# Tuning a nanobody against a predicted lactoylglutathione lyase

The target, a predicted lactoylglutathione lyase from Thermoactinomycetaceae: MYQKIHREGIEVHRWVEPSGIYETHLHVRDLKKSVSFYQNQLGLKLCYSEPERKLAFFWVGQARQQMLGLWEKPEDQIVRSHFAFSVSLRDLELAPAFLAEQGIKYRDFFGNPGGEPTVHSWMPAASLYFEDPDGHSLEYIALLPEGPRPELGAIPLSRWRELHQQIDKK

The starting nanobody: QVQLVESGGGLVQPGGSLRLSCVASGFTLSDYVTNWFRQAPGKEREFVAGVDQTGRGTYYADSVKGRFTVSRDDAKNTVYLQMNSLKPEDTGVYYCKRSDYGGVDYLWGQGTQVTVSS

In silico complex, binder last:
């Protein structure tokens, strides 16, 4: 229940306004395998690990910005989850080569293996999807500089660029 | 119960046409991405075509562009695949798949056989 705050003699409702999502957690069936995936294949920085308690935490981005926590659980307690890593558009464009080099299969929004990034035209943002060892759905997502085009639905990045770069293509 | 049921497959000569249907029960198709995949004997399942939640975002594998059309009828809770100018290479079992936005909740249909034979 949000408590009302009085200022200047007038009743004012005030919301707590989050500035971001600081951390999220995943349940994994094999902590050692998942730590190797996130650290050695994806390049996240291990921040804290307690193998006896079967947990590990990683920085996402720079230290003290965001965190991903891994918790080992029995396989029958693993619920597949999804989140997206925010990346620059330049890094999203490099992600196919990076993921292939790391031996990570990736897909577009429609499930096409090795497809180009998909644009969610209403945001707008470009996305590419892949899985961790437990089948958690991971995503790289990059905001696009153009205005929203919700009438287009989900389309390939090449189509988005064709629509927006016809004048400026060299 | 939640299921997808494909129908409309069969034997057809090269150059012919077929229309596949994928009927959803227990959920609303417009809440999901719906895709068609196919699998030829001895090969891996491959993407064919898909339609997003809005019904307007569509995507096709290069091998079927211009020949296949995916569409959705929300009143019938059904996705269609219109296949024209069929080739022997299009032979396989065609599967309908729904996916949630995040790609964690999948459902596959049982498939329908398409055979294009001279």
């Amino acid at each position: 229940m949000y408590q009302k705050i009085h200022r200047e003699g007038i009743e004012v409702h005030r919301w707590v306004e989050p500035s971001g999502i600081y951390e999220t957690h995943l349940h994994v069936r094999d902590l050692k395998k998942s730590v190797s995936f996130y650290q050695n294949q994806l390049g996240l920085k291990l921040c804290y690990s307690e193998p006896e308690r079967k947990l590990a935490f990683f920085w996402v981005g720079q230290a003290r910005q965001q965190m991903l926590g891994l918790w080992e659980k029995p396989e029958d307690q693993i619920v597949r989850s999804h989140f997206a890593f925010s990346v620059s558009l330049r890094d999203l464009e490099l992600a196919p080569a990076f993921l292939a080099e790391q031996g990570i299969k990736y897909r577009d929004f429609f499930g096409n293996p090795g497809g180009e990034p998909t644009v969610h035209s209403w945001m707008p943002a470009a996305s590419l999807y892949f899985e961790d060892p437990d089948g958690h759905s991971l995503e790289y997502i990059a905001l696009l500089p153009e205005g929203p085009r919700p009438e287009l639905g989900a389309i390939p990045l090449s189509r988005w660029r064709e629509l927006h770069q016809q004048i400026d293509k060299k | 119960q939640v299921q997808l049921v494909e129908s409309g497959g069969g034997l057809v000569q090269p150059g012919g046409s077929l229309r596949l249907s994928c009927v959803a029960s227990g959920f609303t198709l417009s809440d999901y991405v719906t895709n068609w995949f196919r699998q030829a004997p001895g090969k891996e399942r491959e993407f064919v075509a898909g339609v997003d939640q809005t019904g307007r975002g569509t995507y096709y594998a290069d091998s079927v562009k211009g020949r296949f059309t995916v569409s959705r009828d929300d009143a019938k809770n059904t996705v269609y695949l219109q296949m024209n100018s069929l080739k022997p290479e299009d032979t396989g079992v065609y599967y309908c798949k729904r996916s949630d936005y995040g790609g964690v909740d999948y459902l596959w249909g049982q498939g329908t056989q398409v055979t294009v034979s001279s």

Numbering is sequential along each chain, with no antibody scheme. All structures and binding outcomes here are computed predictions, not measurements.

The site spans target loop Arg107–Pro113, segments Arg80–His82 and Glu151–Ala154, and nearby His120 and Ser137. The binder's CDR1 and CDR2 meet target Phe110, while CDR3 reaches toward target His82.

## S99Y/Y106E

Problem: What does S99Y/Y106E do in CDR3?

Solution: It is expected to make little difference and is not kept. Unlike serine, binder Tyr99 reaches target Arg107 and hydrogen-bonds to the Phe109–Gly111 backbone. Binder Glu106, however, sits near the like-charged target Glu131, possibly cancelling a gain.

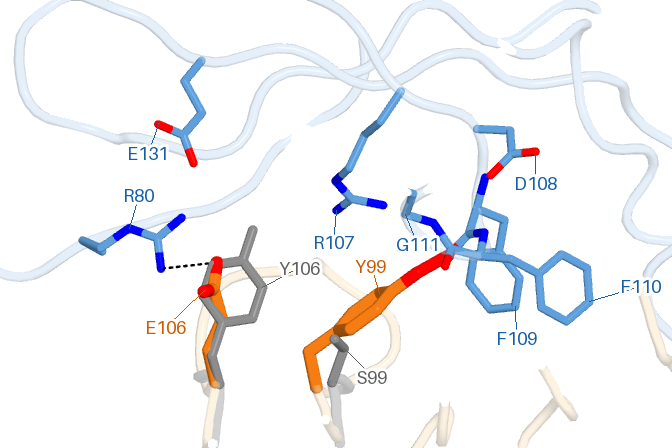
S99Y/Y106E near target Arg107–Gly111 and Glu131, with old side chains gray, new ones orange and target residues blue. The close-ups each come from a single predicted structure, whose polar contacts are dashed; the text counts only contacts that most of the models share.

## D31E/G57S

Problem: How does D31E/G57S fare?

Solution: It is expected to hurt. Binder Asp31 in CDR1 has no lasting contact, and Gly57 in CDR2 only grazes target Phe110 and Leu152–Ala154. The variant cannot be placed reliably, leaving the cause open.

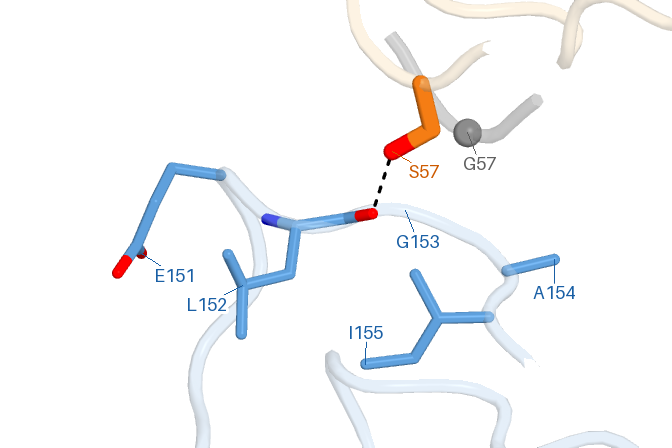
G57S beside target Glu151–Ile155.

## D52E/Y59F/G102L

Problem: What follows from D52E/Y59F/G102L?

Solution: The trio is expected to hurt badly, and its placement is uncertain. It alters binder Asp52 and Tyr59, both against target Phe110, and Gly102, whose backbone bonds to target His82 and Ser137. No single substitution can be blamed.

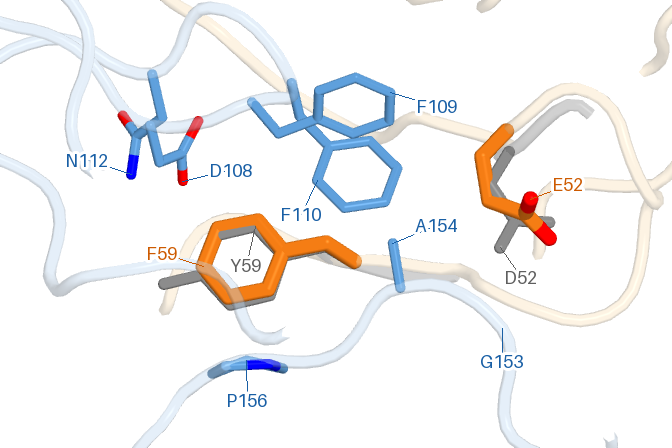
Y59F and D52E near target Phe110, Asn112 and Ala154.

## R56F/G57R

Problem: How does CDR2 respond to R56F/G57R?

Solution: This is expected to hurt greatly, with no dependable model of the complex. Phenylalanine cannot reproduce the hydrogen bonds from binder Arg56 to the target's Pro150–Glu151 backbone, and arginine may crowd position 57.

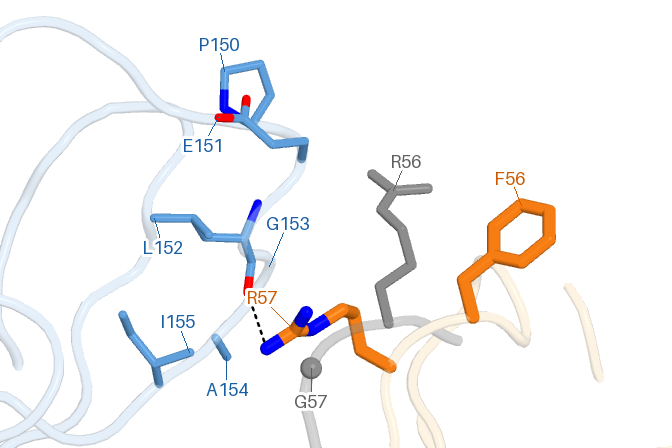
G57R and R56F beside target Pro150–Ile155.

## Q53M/G57S

Problem: What about Q53M/G57S in CDR2?

Solution: The pair is expected to hurt. Binder Gln53 only brushes target Phe109, and the variant's position is uncertain. Both serine-57 variants so far fare poorly, but neither isolates that substitution.

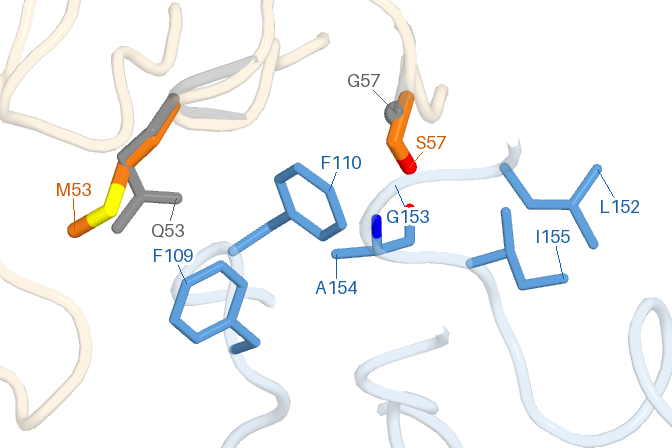
G57S and Q53M laid onto the earlier design's pose, near target Phe109, Phe110 and Leu152–Ile155.

## Q53G/G102P

Problem: Where does Q53G/G102P lead?

Solution: It is expected to hurt, and no reliable arrangement emerges. Binder Gln53 has little contact to lose, but proline restricts the backbone and lacks an amide hydrogen, which could disturb binder Gly102's bonds to target His82 and Ser137.

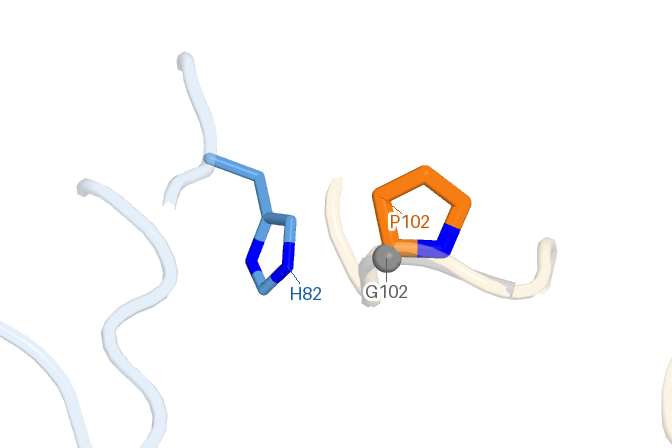
G102P beside target His82.

## Q53M/Y59S/S99Y

Problem: What comes of Q53M/Y59S/S99Y?

Solution: It is expected to help and becomes the best design so far. Binder Tyr99 hydrogen-bonds to target Arg107 and the backbone of Phe109 and Gly111. Binder Ser59 gives up tyrosine's contact with target Pro156 but bonds to Asp108, while binder Met53 makes no steady contact. The new hydrogen bonds plausibly explain the gain.

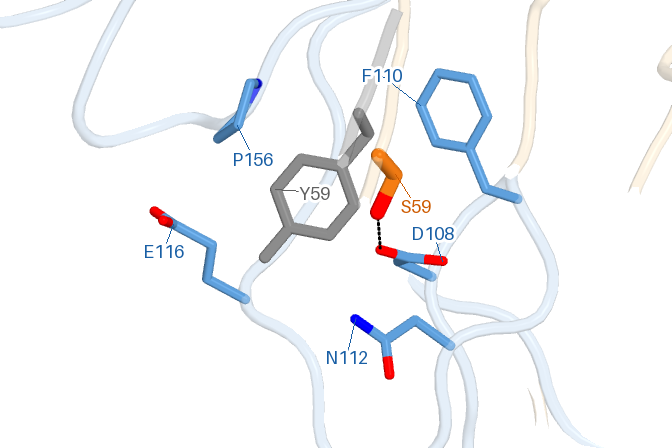
Y59S near target Asp108, Phe110 and Asn112.

## D52I/G57N

Problem: How does D52I/G57N fare in CDR2?

Solution: The pair is expected to help and is carried forward. Binder Ile52 loses aspartate's bond to target Ala154 but lies against Phe109 and Phe110, a natural setting for a hydrophobic group. Binder Asn57 supplies hydrogen bonds to the target backbone at Leu152 and Ala154, so the two may complement each other.

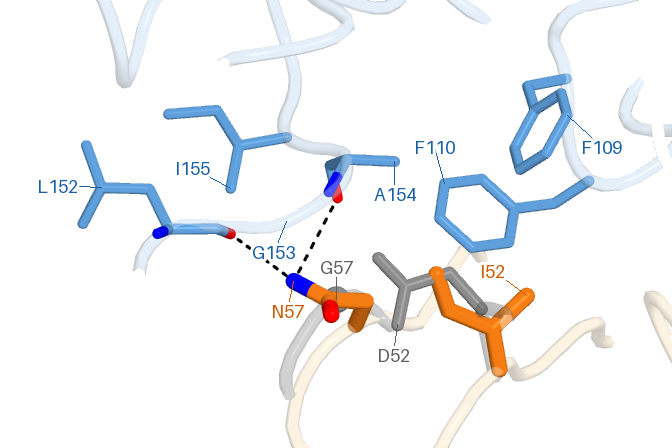
G57N and D52I near target Phe109, Phe110 and Leu152–Ile155.

## N57S/Y99N

Problem: What does N57S/Y99N change?

Solution: It is expected to hurt. Binder Ser57 preserves asparagine's bonds to the target backbone, whereas binder Asn99 loses all of tyrosine's steady contacts. The shorter side chain at 99 is the likelier cause.

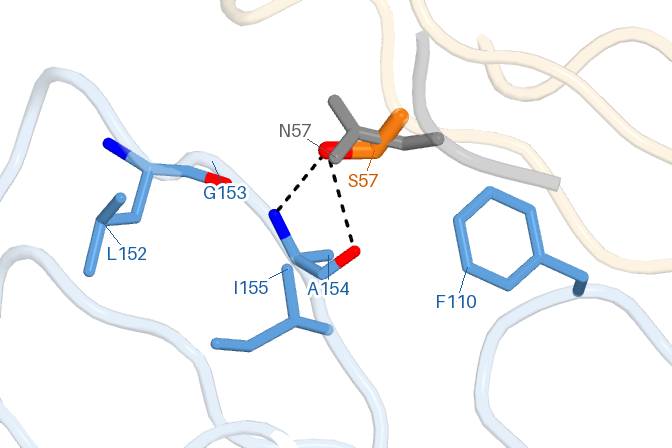
N57S beside target Phe110 and Leu152–Ile155.

## N57Q/G102V

Problem: What is the effect of N57Q/G102V?

Solution: Binding is expected to suffer. The longer binder Gln57 retains the bond to target Ala154 but loses that to Leu152. Binder Val102 keeps glycine's backbone bonds and adds contact with target His82, so suspicion leans toward position 57.

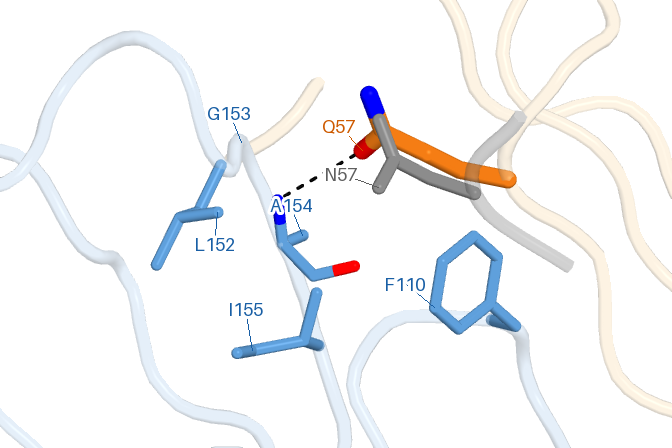
N57Q beside target Phe110 and Leu152–Ile155.

## G50Y/S59T

Problem: How does G50Y/S59T turn out?

Solution: It is expected to hurt severely, and the binder finds no convincing position. Binder Gly50 skims target Phe110, where a ring may not fit. Threonine could also disturb binder Ser59's bonds to target Asp108 and Asn112.

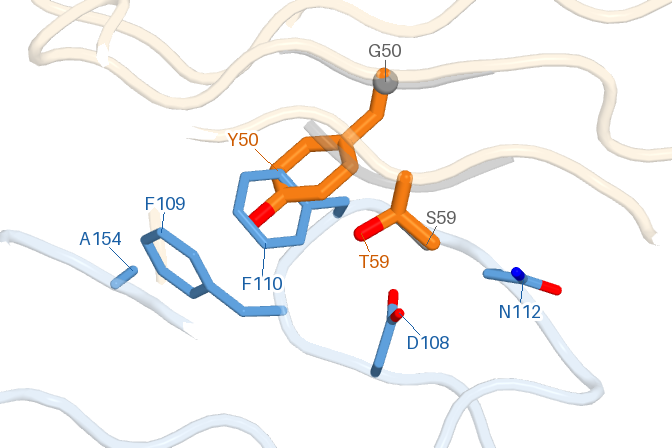
S59T and G50Y laid onto the earlier design's pose, near target Asp108–Phe110 and Asn112.

## I52M/G103D

Problem: What happens with I52M/G103D?

Solution: This variant is expected to hurt greatly. Binder Met52 trades target Phe109 for Ala154, and binder Asp103 gains a salt bridge to target Arg107 and a bond to Ser137. Meanwhile, binder Val33, Ser59 and Tyr99 each lose contacts. These shifts do not clearly explain so large a setback.

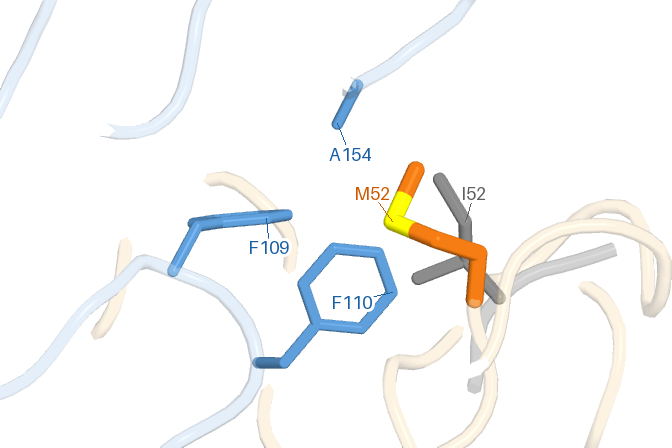
I52M near target Phe109, Phe110 and Ala154.

## N35F/V104E/Y106T

Problem: What results from N35F/V104E/Y106T?

Solution: It is expected to hurt badly, with placement left uncertain. Phenylalanine cannot make binder Asn35's bond to the target Phe110 backbone. The other substitutions replace binder Val104 and Tyr106, which rest against target Arg80, so several losses may combine.

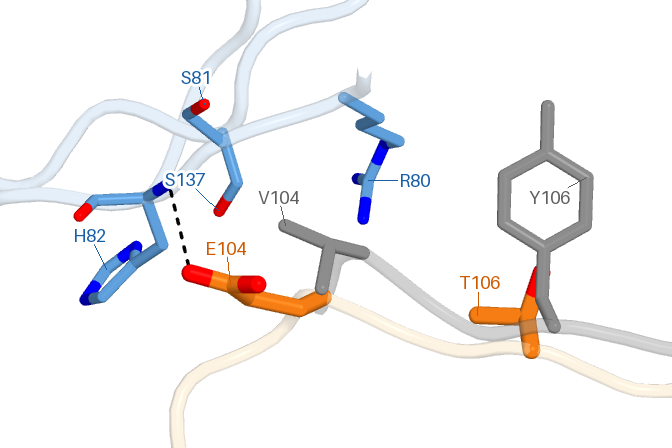
V104E and Y106T near target Arg80–His82 and Ser137.

## G50W/I52L

Problem: How does CDR2 take G50W/I52L?

Solution: The pair is expected to hurt sharply and yields no trustworthy arrangement. Leucine reshapes binder position 52 beside target Phe109 and Phe110. More suggestively, both variants with a ring at binder position 50 fare very poorly, hinting at limited room.

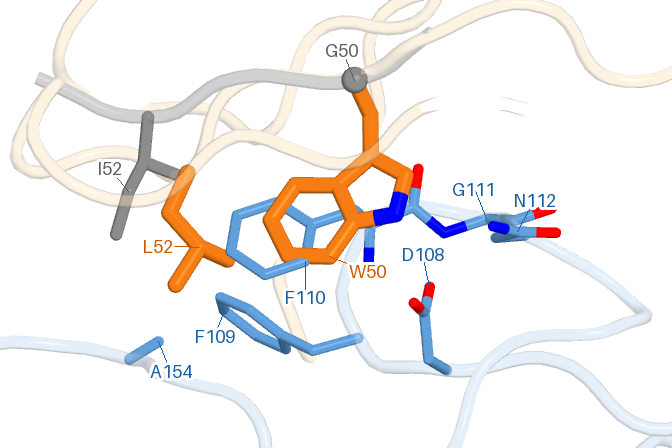
I52L and G50W laid onto the earlier design's pose, near target Asp108–Asn112.

## Y99F/Y101V

Problem: What does Y99F/Y101V do in CDR3?

Solution: It is expected to hurt. Binder Phe99 still touches target Arg107 but, without a hydroxyl, loses tyrosine's hydrogen bonds. Binder Val101 keeps contact with target Phe109, making that hydroxyl the likelier loss.

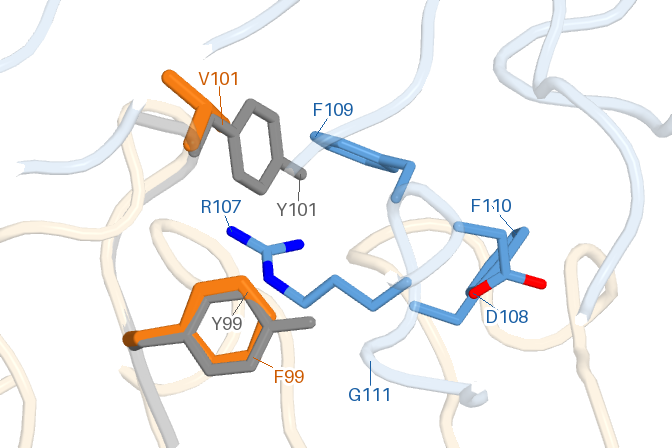
Y99F/Y101V beside target Arg107–Gly111.

## D31E/I52E

Problem: What comes of D31E/I52E?

Solution: It is expected to help, giving a new best design so far. Binder Glu52 keeps isoleucine's contacts with target Phe109 and Phe110 and adds a bond to the Ala154 backbone. Glutamate's carbon stem and polar tip seem to serve both roles here, though it also appeared in the unfavorable D52E/Y59F/G102L. Binder Glu31, like aspartate, makes no lasting contact.

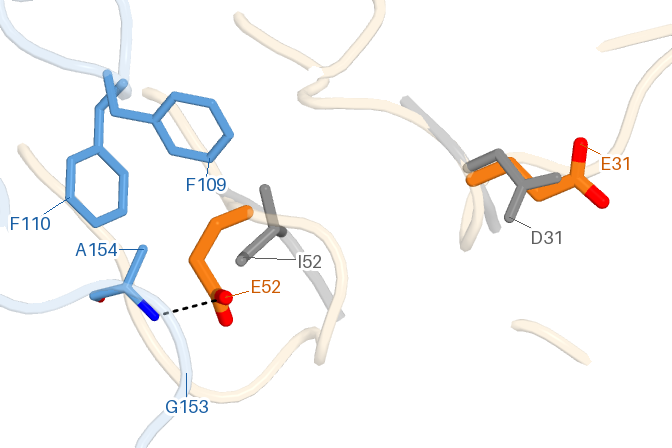
I52E/D31E, with target Phe109, Phe110, Gly153 and Ala154.

## N35F/Y106Q

Problem: How does N35F/Y106Q compare?

Solution: It is expected to hurt greatly. Binder Phe35 forfeits asparagine's bond to the target Phe110 backbone, and binder Tyr99 loses its bond there too. Binder Gln106 swaps contact with target Arg80 for a bond to Glu131. Disruption around target Phe110 seems the stronger explanation.

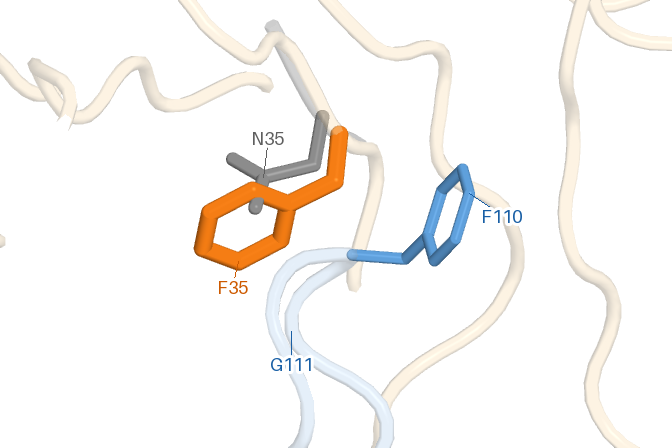
N35F beside target Phe110 and Gly111.

## E52D/N57G

Problem: What happens when E52D/N57G restores these starting residues?

Solution: The reversion is expected to hurt markedly. The shorter binder Asp52 still bonds to target Ala154 but no longer reaches Phe109. Binder Gly57 loses asparagine's bonds to the target's Leu152 and Ala154 backbone. Either loss could matter.

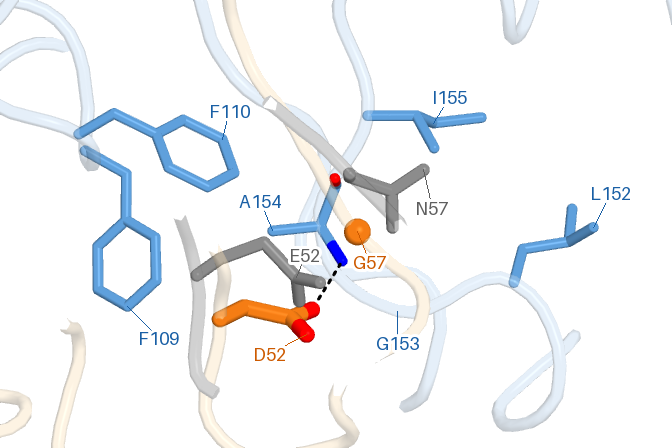
E52D/N57G near target Phe109, Phe110 and Leu152–Ile155.

## The resulting design

The best design overall carries D31E/D52E/Q53M/G57N/Y59S/S99Y. It is predicted to bind far better than the start, with a confidently modelled interface.

Its sequence: QVQLVESGGGLVQPGGSLRLSCVASGFTLSEYVTNWFRQAPGKEREFVAGVEMTGRNTSYADSVKGRFTVSRDDAKNTVYLQMNSLKPEDTGVYYCKRYDYGGVDYLWGQGTQVTVSS

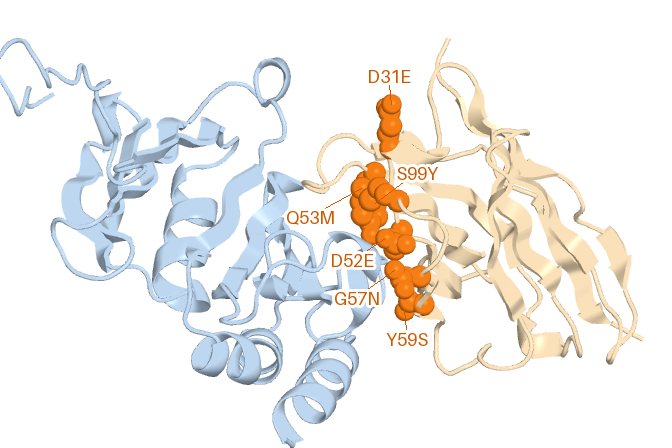
The final complex, target pale blue and binder pale orange, with side chains that differ from the start as orange spheres.

## What this target wants

The predictions favor a binder that surrounds target Phe109 and Phe110 while hydrogen-bonding to the nearby backbone. On the binder, that means tyrosine with its hydroxyl at 99, asparagine at 35, and glutamate at 52, long enough to reach both target Phe109 and Ala154. Binder Asn57 and Arg56 bond along the target's Glu151–Ala154 backbone, and a small, polar Ser59 bonds to target Asn112. Binder Gly102 and Val104 hold the edge around target His82.

The predictions disfavor rings at binder positions 35 and 50, loss of the hydroxyl at 99, and probably an acid at 106, near target Glu131. Because every variant combines substitutions, each single-position preference remains an inference.